The target is an ArsR/SmtB family metalloregulator transcription factor from Alphaproteobacteria: MRSLASRHRLMILCSLLGGELSVGELGERLGLTQSNLSRHLATLRDEGLVGTRRARTTIYYRITSERVLPILTELYKLFCAEGGVEQGPS

The starting binder is a nanobody: QVQLQESGGGLVQAGGSLRLSCAASGSTSGIFLNGWYRQAPGKQRELVAVIYNHLTSYADSVKGRFTISRDNAKNTVYLQMDSLRPEDTAVYYCNALGNPRGAGEYWGQGTQVTVSS

A model of the two together, with the target as the first chain:
Amino acid sequence: MRSLASRHRLMILCSLLGGELSVGELGERLGLTQSNLSRHLATLRDEGLVGTRRARTTIYYRITSERVLPILTELYKLFCAEGGVEQGPS
Amino acid sequence: QVQLQESGGGLVQAGGSLRLSCAASGSTSGIFLNGWYRQAPGKQRELVAVIYNHLTSYADSVKGRFTISRDNAKNTVYLQMDSLRPEDTAVYYCNALGNPRGAGEYWGQGTQVTVSS
Repeated sequence: MRSLASRHRLMILCSLLGGELSVGELGERLGLTQSNLSRHLATLRDEGLVGTRRARTTIYYRITSERVLPILTELYKLFCAEGGVEQGPS
Repeated sequence: QVQLQESGGGLVQAGGSLRLSCAASGSTSGIFLNGWYRQAPGKQRELVAVIYNHLTSYADSVKGRFTISRDNAKNTVYLQMDSLRPEDTAVYYCNALGNPRGAGEYWGQGTQVTVSS
């Protein structure tokens, strides 16, 4: 899956594992500009990995691809699990 | 901490059915993803099914025969196994991933499933 070759898109997916988030919440968590984040979200949407839900003026993103679920288990173990365990290679 | 306990394994003839259960206890509110894995003798452990919210994914070898489900009120995940084949013989393990402040991966002890021809 080509979307997973981007560190930023992996971090977006990690942020969404625990539930849906708005664009603003994703931007805050990841320290990304709105335009950069929007580009990554568009790529994830176009590949069918995430979907949106509208609540008034706010757009929330969530993981919607059943195909990616096996990859997410490995992504979590190797990249997303940050609480006192190793963060990726250094 | 979370403890996972599998049940429902056993001996069944080919074409039969079994339902595995995985009961979770402890600090379960942070669990966001559950899975079933299996390991046959001499083989690597393989992912069989995953459930995340309402989304499910299955290994190709079990699609259409196995169904994963979750009962949040009982903190229990199920694997309904139909049309069983001798190739399904393995120890089945349940797995859970929790939202961490730490690494929150949990495993059950395993339950043996044996499918006779």

Numbering runs sequentially along each chain, without an antibody scheme. The site has a hydrophobic patch, target Leu17, Ile63, Leu69 and Pro70, covered mainly by CDR2, whose Tyr52 also hydrogen-bonds to the target backbone. Along the adjoining helix, CDR3 puts Leu97 against target Thr73 and Tyr76, while its Glu105 forms a salt bridge with target Lys77. All structures and binding effects here are computed predictions, not measurements.

Each candidate makes substitutions in the template, meaning the best binder so far.

## Candidate 1

Computed for proline in place of Leu97 and tyrosine in place of Gly98: weaker binding. Position 97 loses target Thr73, and the backbone hydrogen bond to target Tyr76 moves from binder position 98 to 99. Adding proline while removing glycine may restrict the loop unfavorably.

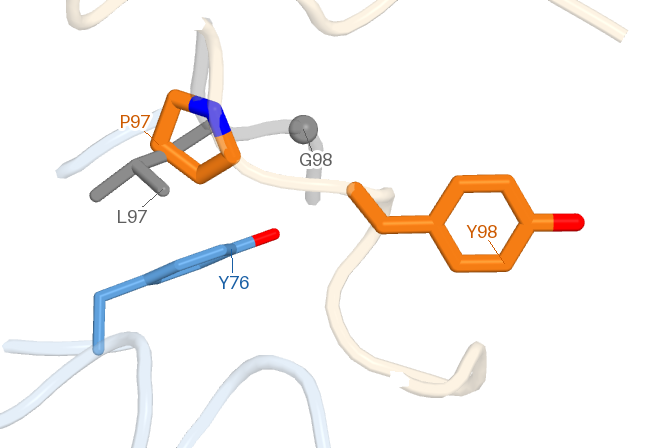
Leu97 to proline and Gly98 to tyrosine, with old side chains gray, new ones orange and target Tyr76 blue. Throughout, dashed lines are the polar contacts of just the one model drawn; some don't hold up in repeat predictions, and the text doesn't count them.

## Candidate 2

Engineered into the template, alanine in place of Gly98 and leucine in place of Pro100 tighten predicted binding. Both positions let go of target Tyr76, so the benefit looks indirect. In a shifted pose, binder Leu33 reaches target Leu17, binder Leu97 meets target Lys77, and binder Tyr37 hydrogen-bonds to target Glu74. Both substitutions carry forward.

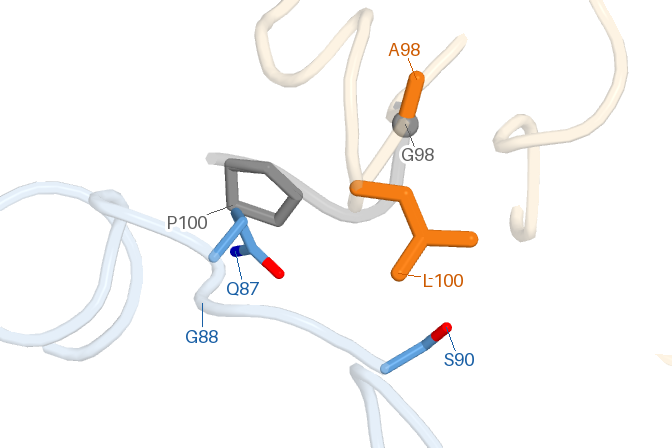
Gly98 to alanine and Pro100 to leucine, with target Gln87, Gly88 and Ser90.

## Candidate 3

With tryptophan in place of Tyr52 and tyrosine in place of Ser57, this binder is predicted to grip far worse. The original residues both cover the hydrophobic patch and hydrogen-bond to the target backbone. No reliable pose emerges, leaving the cause open.

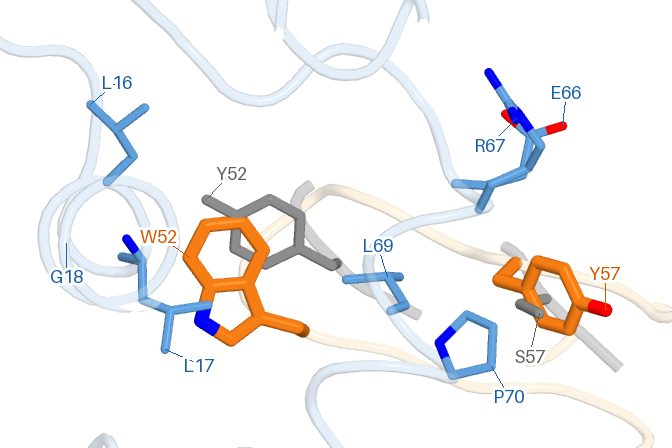
Tyr52 to tryptophan and Ser57 to tyrosine, with target Leu17, Leu69 and Pro70.

## Candidate 4

Computed for valine in place of Phe32, tyrosine in place of Ser57, and arginines in place of Asn53 and Asn99: tighter binding. Arg53 gains a hydrogen bond to the backbone of target Gly18 as position 99 loses one. Tyr57 lies against target Leu69 and Pro70, good partners for a ring, while Val32 keeps only target Leu17. All four carry forward, and none can be credited alone.

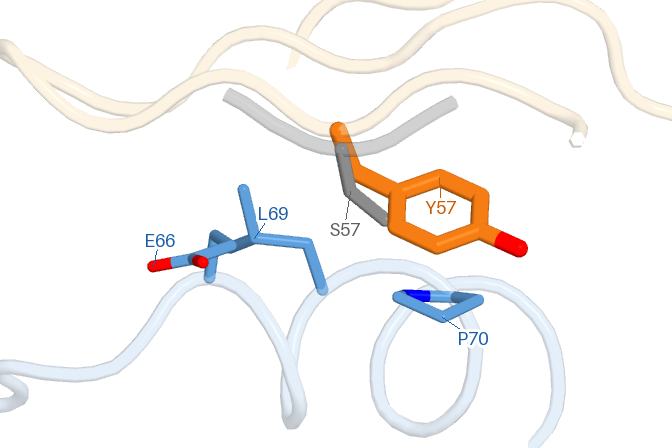
Ser57 to tyrosine, with target Glu66, Leu69 and Pro70.

## Candidate 5

Built into the template, histidine in place of Arg99 and tryptophan in place of Ala103 roughly preserve predicted binding. Trp103 finds target Leu17, Tyr76, Cys80 and Ala81, but binder Ala98 loses its hydrogen bond and binder Leu97 leaves target Thr73. Gains and losses seem to cancel, and the template stays.

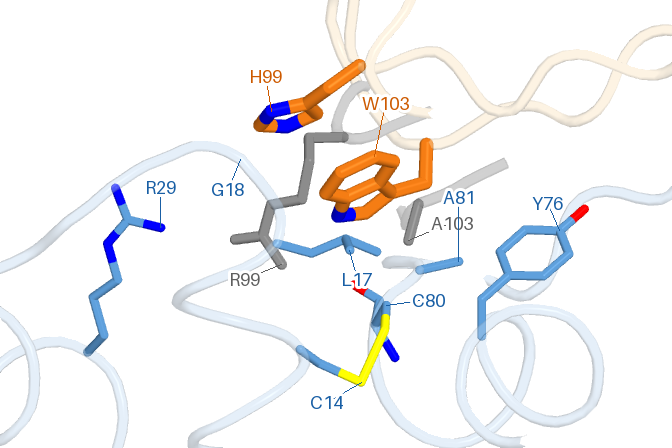
Arg99 to histidine and Ala103 to tryptophan, with target Leu17, Tyr76 and Cys80.

## Candidate 6

With serine in place of Arg53 and leucine in place of Tyr57, the modelled grip is far worse. The short serine loses the hydrogen bond to target Gly18. Leu57 still covers target Leu69 and Pro70, though binder Leu47 slips off that proline. Either substitution could be responsible.

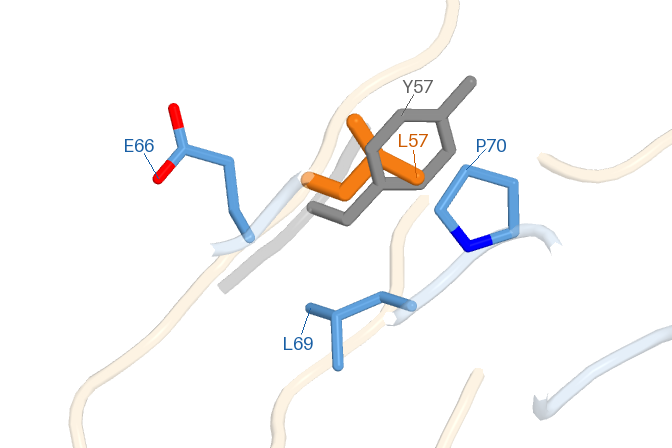
Tyr57 to leucine, with target Glu66, Leu69 and Pro70.

## Candidate 7

Computed for alanine in place of Val32, valine in place of Leu33, arginine in place of Tyr52 and aspartate in place of Tyr57: far weaker binding. There is no dependable pose. All four originals touch the hydrophobic patch, where smaller or charged side chains plausibly fit poorly.

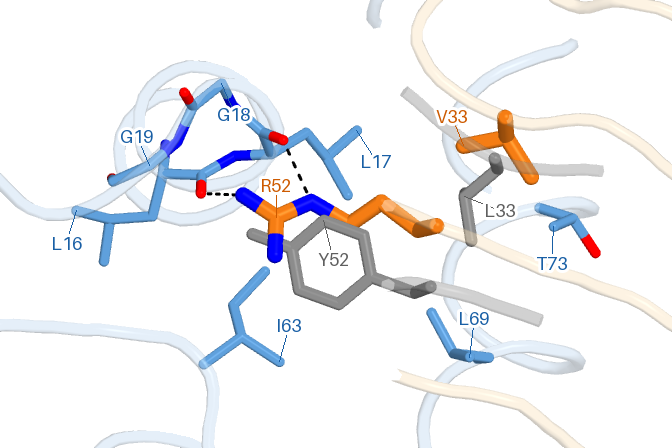
Tyr52 to arginine and Leu33 to valine, with target Leu17, Ile63 and Leu69.

## Candidate 8

Introduced together, tyrosine in place of Arg53, arginine in place of Leu55, serine in place of Arg99 and histidine in place of Gly102 greatly loosen predicted binding. The binder cannot be placed with confidence. Disrupting Arg53's hydrogen bond, or Leu55's packing along target Ile63 to Ser65, may contribute.

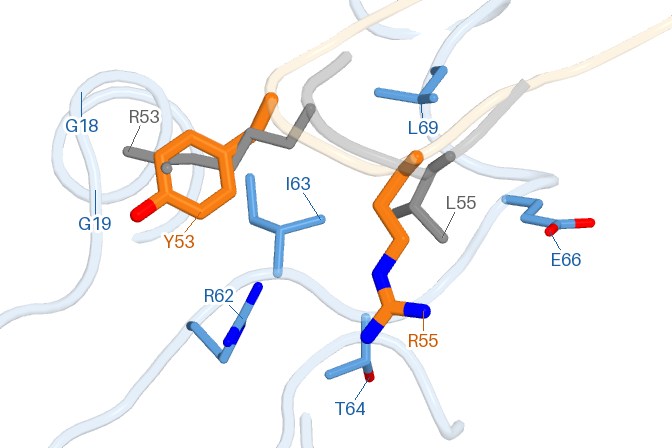
Arg53 to tyrosine and Leu55 to arginine, with target Gly18, Ile63 and Thr64.

## Candidate 9

With tryptophan in place of Val32 and isoleucine in place of Leu97, this binder is expected to grip worse. Position 32 trades target Leu17 for Gly18, which offers no side chain to pack against. Ile97 loses target Thr73, perhaps because it branches closer to the backbone than leucine.

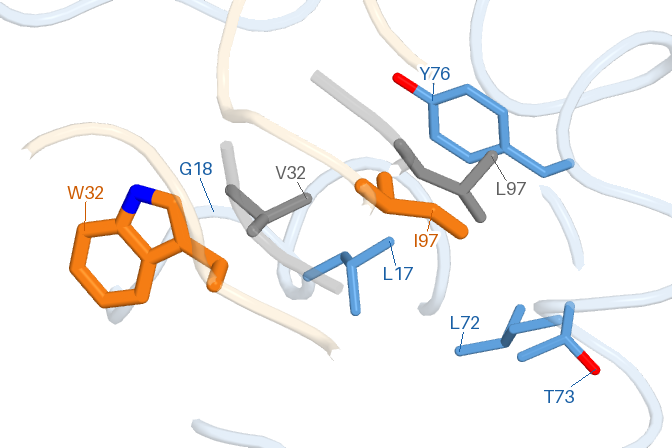
Val32 to tryptophan and Leu97 to isoleucine, with target Leu17, Gly18 and Thr73.

## Candidate 10

Computed for proline in place of Thr56 and valine in place of Leu97: weaker binding. Position 56 only grazes the target either way. The shorter Val97 keeps target Tyr76 but misses Thr73, a likely cost, although the proline may also matter.

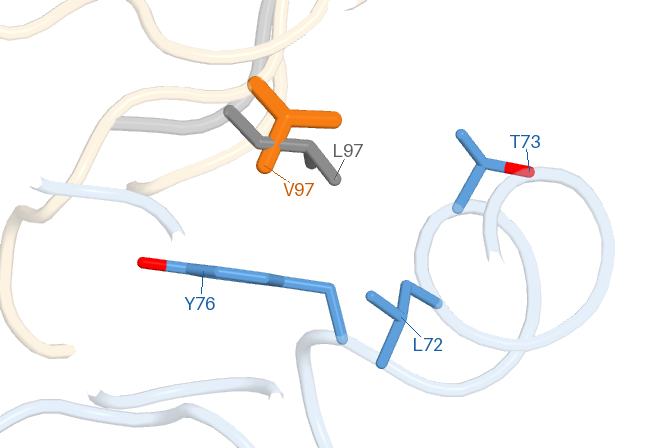
Leu97 to valine, with target Leu72, Thr73 and Tyr76.

## Candidate 11

Engineered into the template, asparagine in place of Arg99, glycine in place of Arg101, proline in place of Ala103 and alanine in place of Gly104 leave predicted binding about level. Ala104 settles against target Tyr76, while the other three make little or no contact. The template is unchanged.

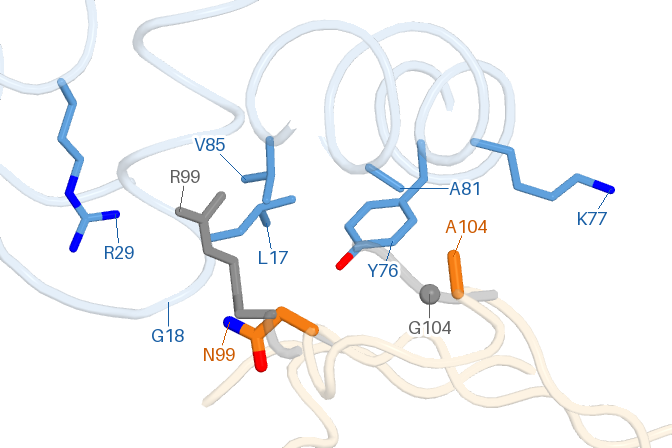
Arg99 to asparagine and Gly104 to alanine, with target Gly18 and Tyr76.

## Candidate 12

With isoleucine in place of Val32 and leucine in place of Ala98, the predicted grip is about the same. Ile32 still meets target Leu17, and position 98 bonds to target Tyr76 through the binder backbone, which either residue can supply. Neither is kept.

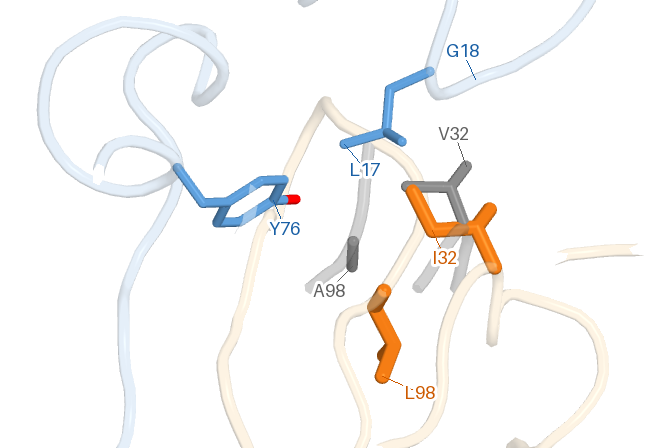
Val32 to isoleucine and Ala98 to leucine, with target Leu17 and Tyr76.

## Candidate 13

Computed for tryptophan in place of Tyr52 and alanine in place of Gly104: tighter binding. Trp52 spreads a larger ring over target Leu17, Ile63 and Leu69, keeping the hydrogen bond to the target backbone at Leu17 but not Leu16. Ala104 adds a methyl against target Tyr76. Both carry forward and share the credit. Trp52 and Tyr57 fare badly together in candidate 3, so the surrounding sequence apparently matters.

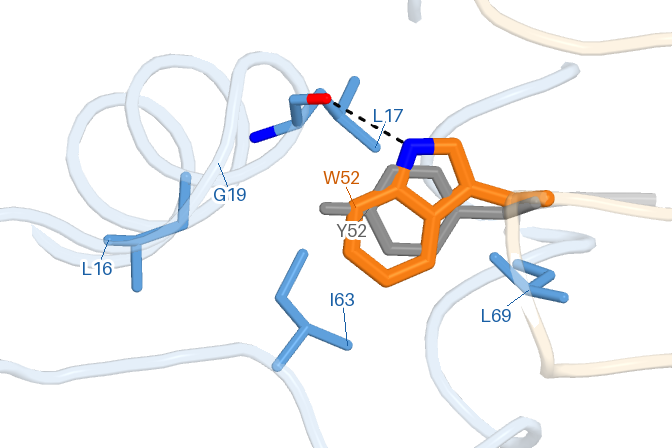
Tyr52 to tryptophan, with target Leu16, Leu17, Ile63 and Leu69.

## Candidate 14

Built into the new template, tyrosine in place of Val32 and valine in place of Tyr57 sharply loosen predicted binding. Without a trustworthy pose, reduced coverage of target Leu69 and Pro70, or a poorer fit at target Leu17, remains a guess.

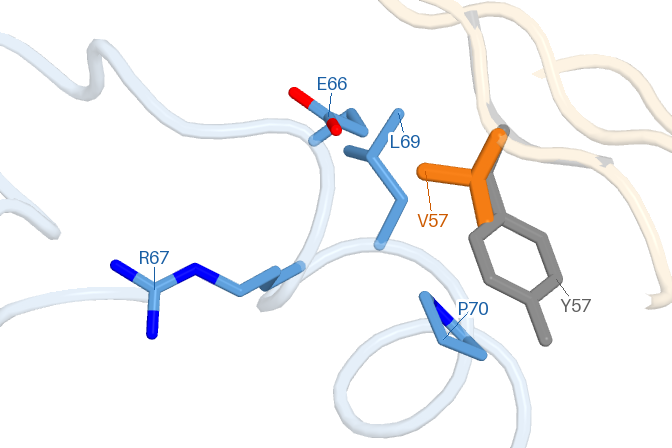
Tyr57 to valine, overlaid on the template's pose, with target Leu69 and Pro70.

## Candidate 15

With isoleucine in place of Leu33 and asparagine in place of Arg99, the modelled grip hardly changes. Position 33 swaps target Tyr76 for Leu17, seemingly an even hydrophobic trade, and position 99 remains peripheral. The template stays.

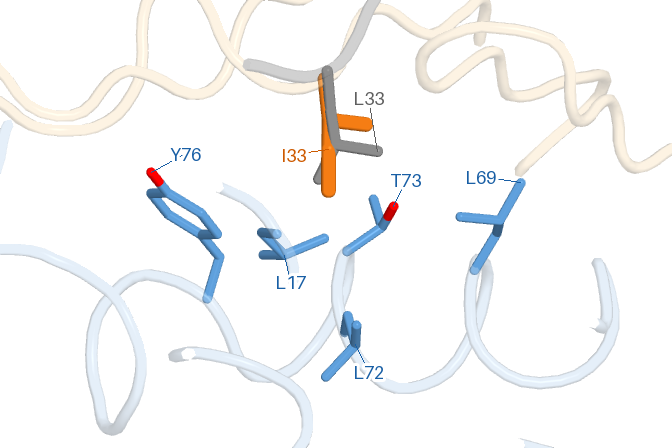
Leu33 to isoleucine, with target Leu17 and Tyr76.

## Candidate 16

Computed for arginines in place of Tyr57 and Ala104, phenylalanine in place of Leu97 and isoleucine in place of Leu100: far weaker binding. No convincing pose results. Positions 57 and 104 previously faced largely nonpolar surfaces, which probably suit a long, charged side chain poorly.

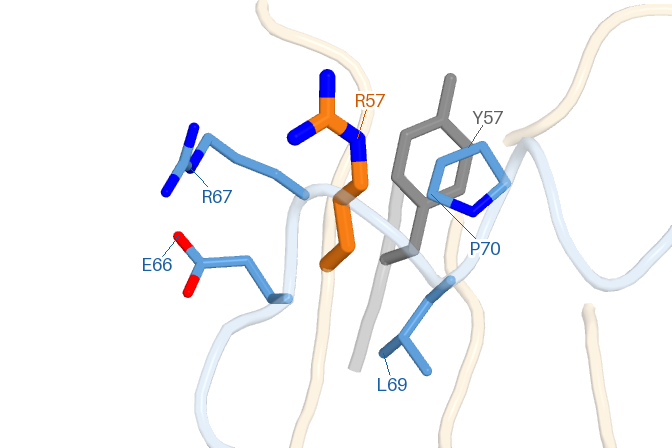
Tyr57 to arginine, with target Glu66, Arg67, Leu69 and Pro70.

## Candidate 17

Introduced into the template, glycine in place of Leu97 and tyrosine in place of Arg99 loosen predicted binding. Tyr99 reaches target Ser15 and hydrogen-bonds to target Arg29 and Tyr76. That apparently cannot offset the lost packing: Gly97 leaves target Thr73 and only brushes Tyr76, which also loses binder Ala104.

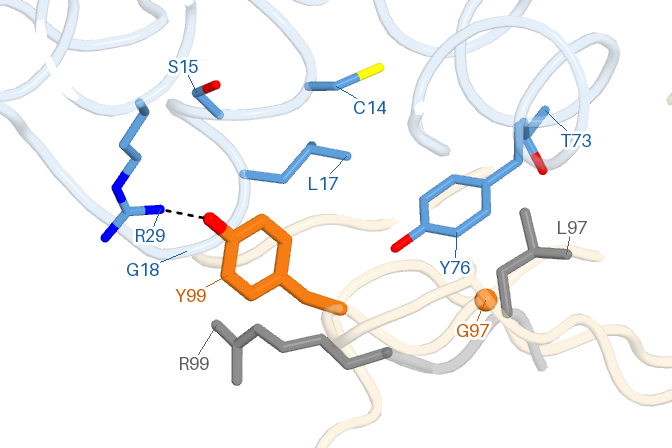
Leu97 to glycine and Arg99 to tyrosine, with target Ser15, Arg29, Thr73 and Tyr76.

## Candidate 18

With leucine in place of Trp52 and asparagine in place of Arg99, this binder is predicted to grip worse. Leu52 touches the same hydrophobic residues, but its side chain cannot hydrogen-bond to the backbone of target Leu17. Since Asn99 appears in two neutral candidates, position 52 is the likelier cause.

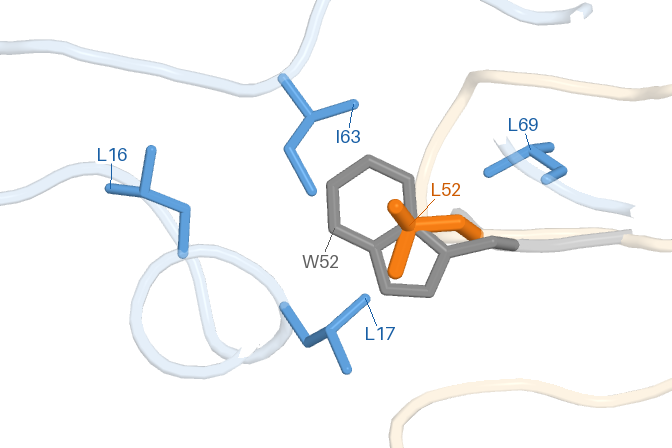
Trp52 to leucine, with target Leu17, Ile63 and Leu69.

## What the target wants

The best design is candidate 13, predicted to bind far better than the start: QVQLQESGGGLVQAGGSLRLSCAASGSTSGIVLNGWYRQAPGKQRELVAVIWRHLTYYADSVKGRFTISRDNAKNTVYLQMDSLRPEDTAVYYCNALARLRGAAEYWGQGTQVTVSS

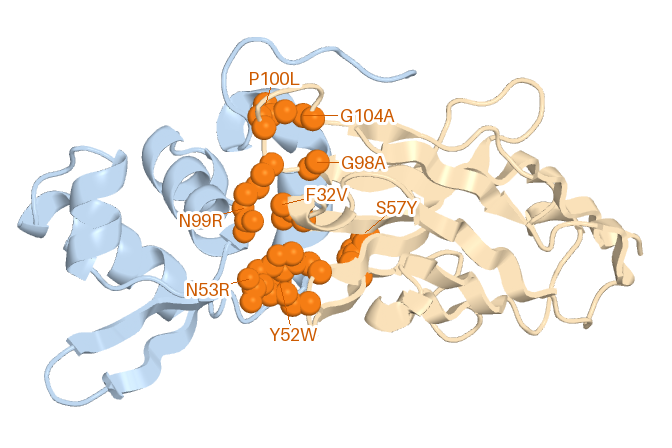
The final complex, with the target pale blue, the binder pale orange and side chains differing from the start as orange spheres.

This binder accumulates Val32, Trp52, Arg53, Tyr57, Ala98, Arg99, Leu100 and Ala104. Over the target's hydrophobic patch, the predictions favor an aromatic hydrogen-bond donor at binder position 52 and tyrosine at 57, supported by Leu55 and by Arg53 reaching the target backbone. Along the helix, they favor binder Leu97 spanning target Thr73 and Tyr76, a small residue at 104, and the retained Glu105 salt bridge, which no candidate tests. Binder position 99 is fairly tolerant, and 32 and 33 accept isoleucine.

The predictions disfavor replacing Leu97, putting charged residues at 52, 55 or 57, exchanging the rings at 52 or 57 for aliphatic side chains, and returning a large aromatic to 32. Every candidate combines substitutions, so these preferences are inferences, best rechecked whenever the surrounding sequence changes.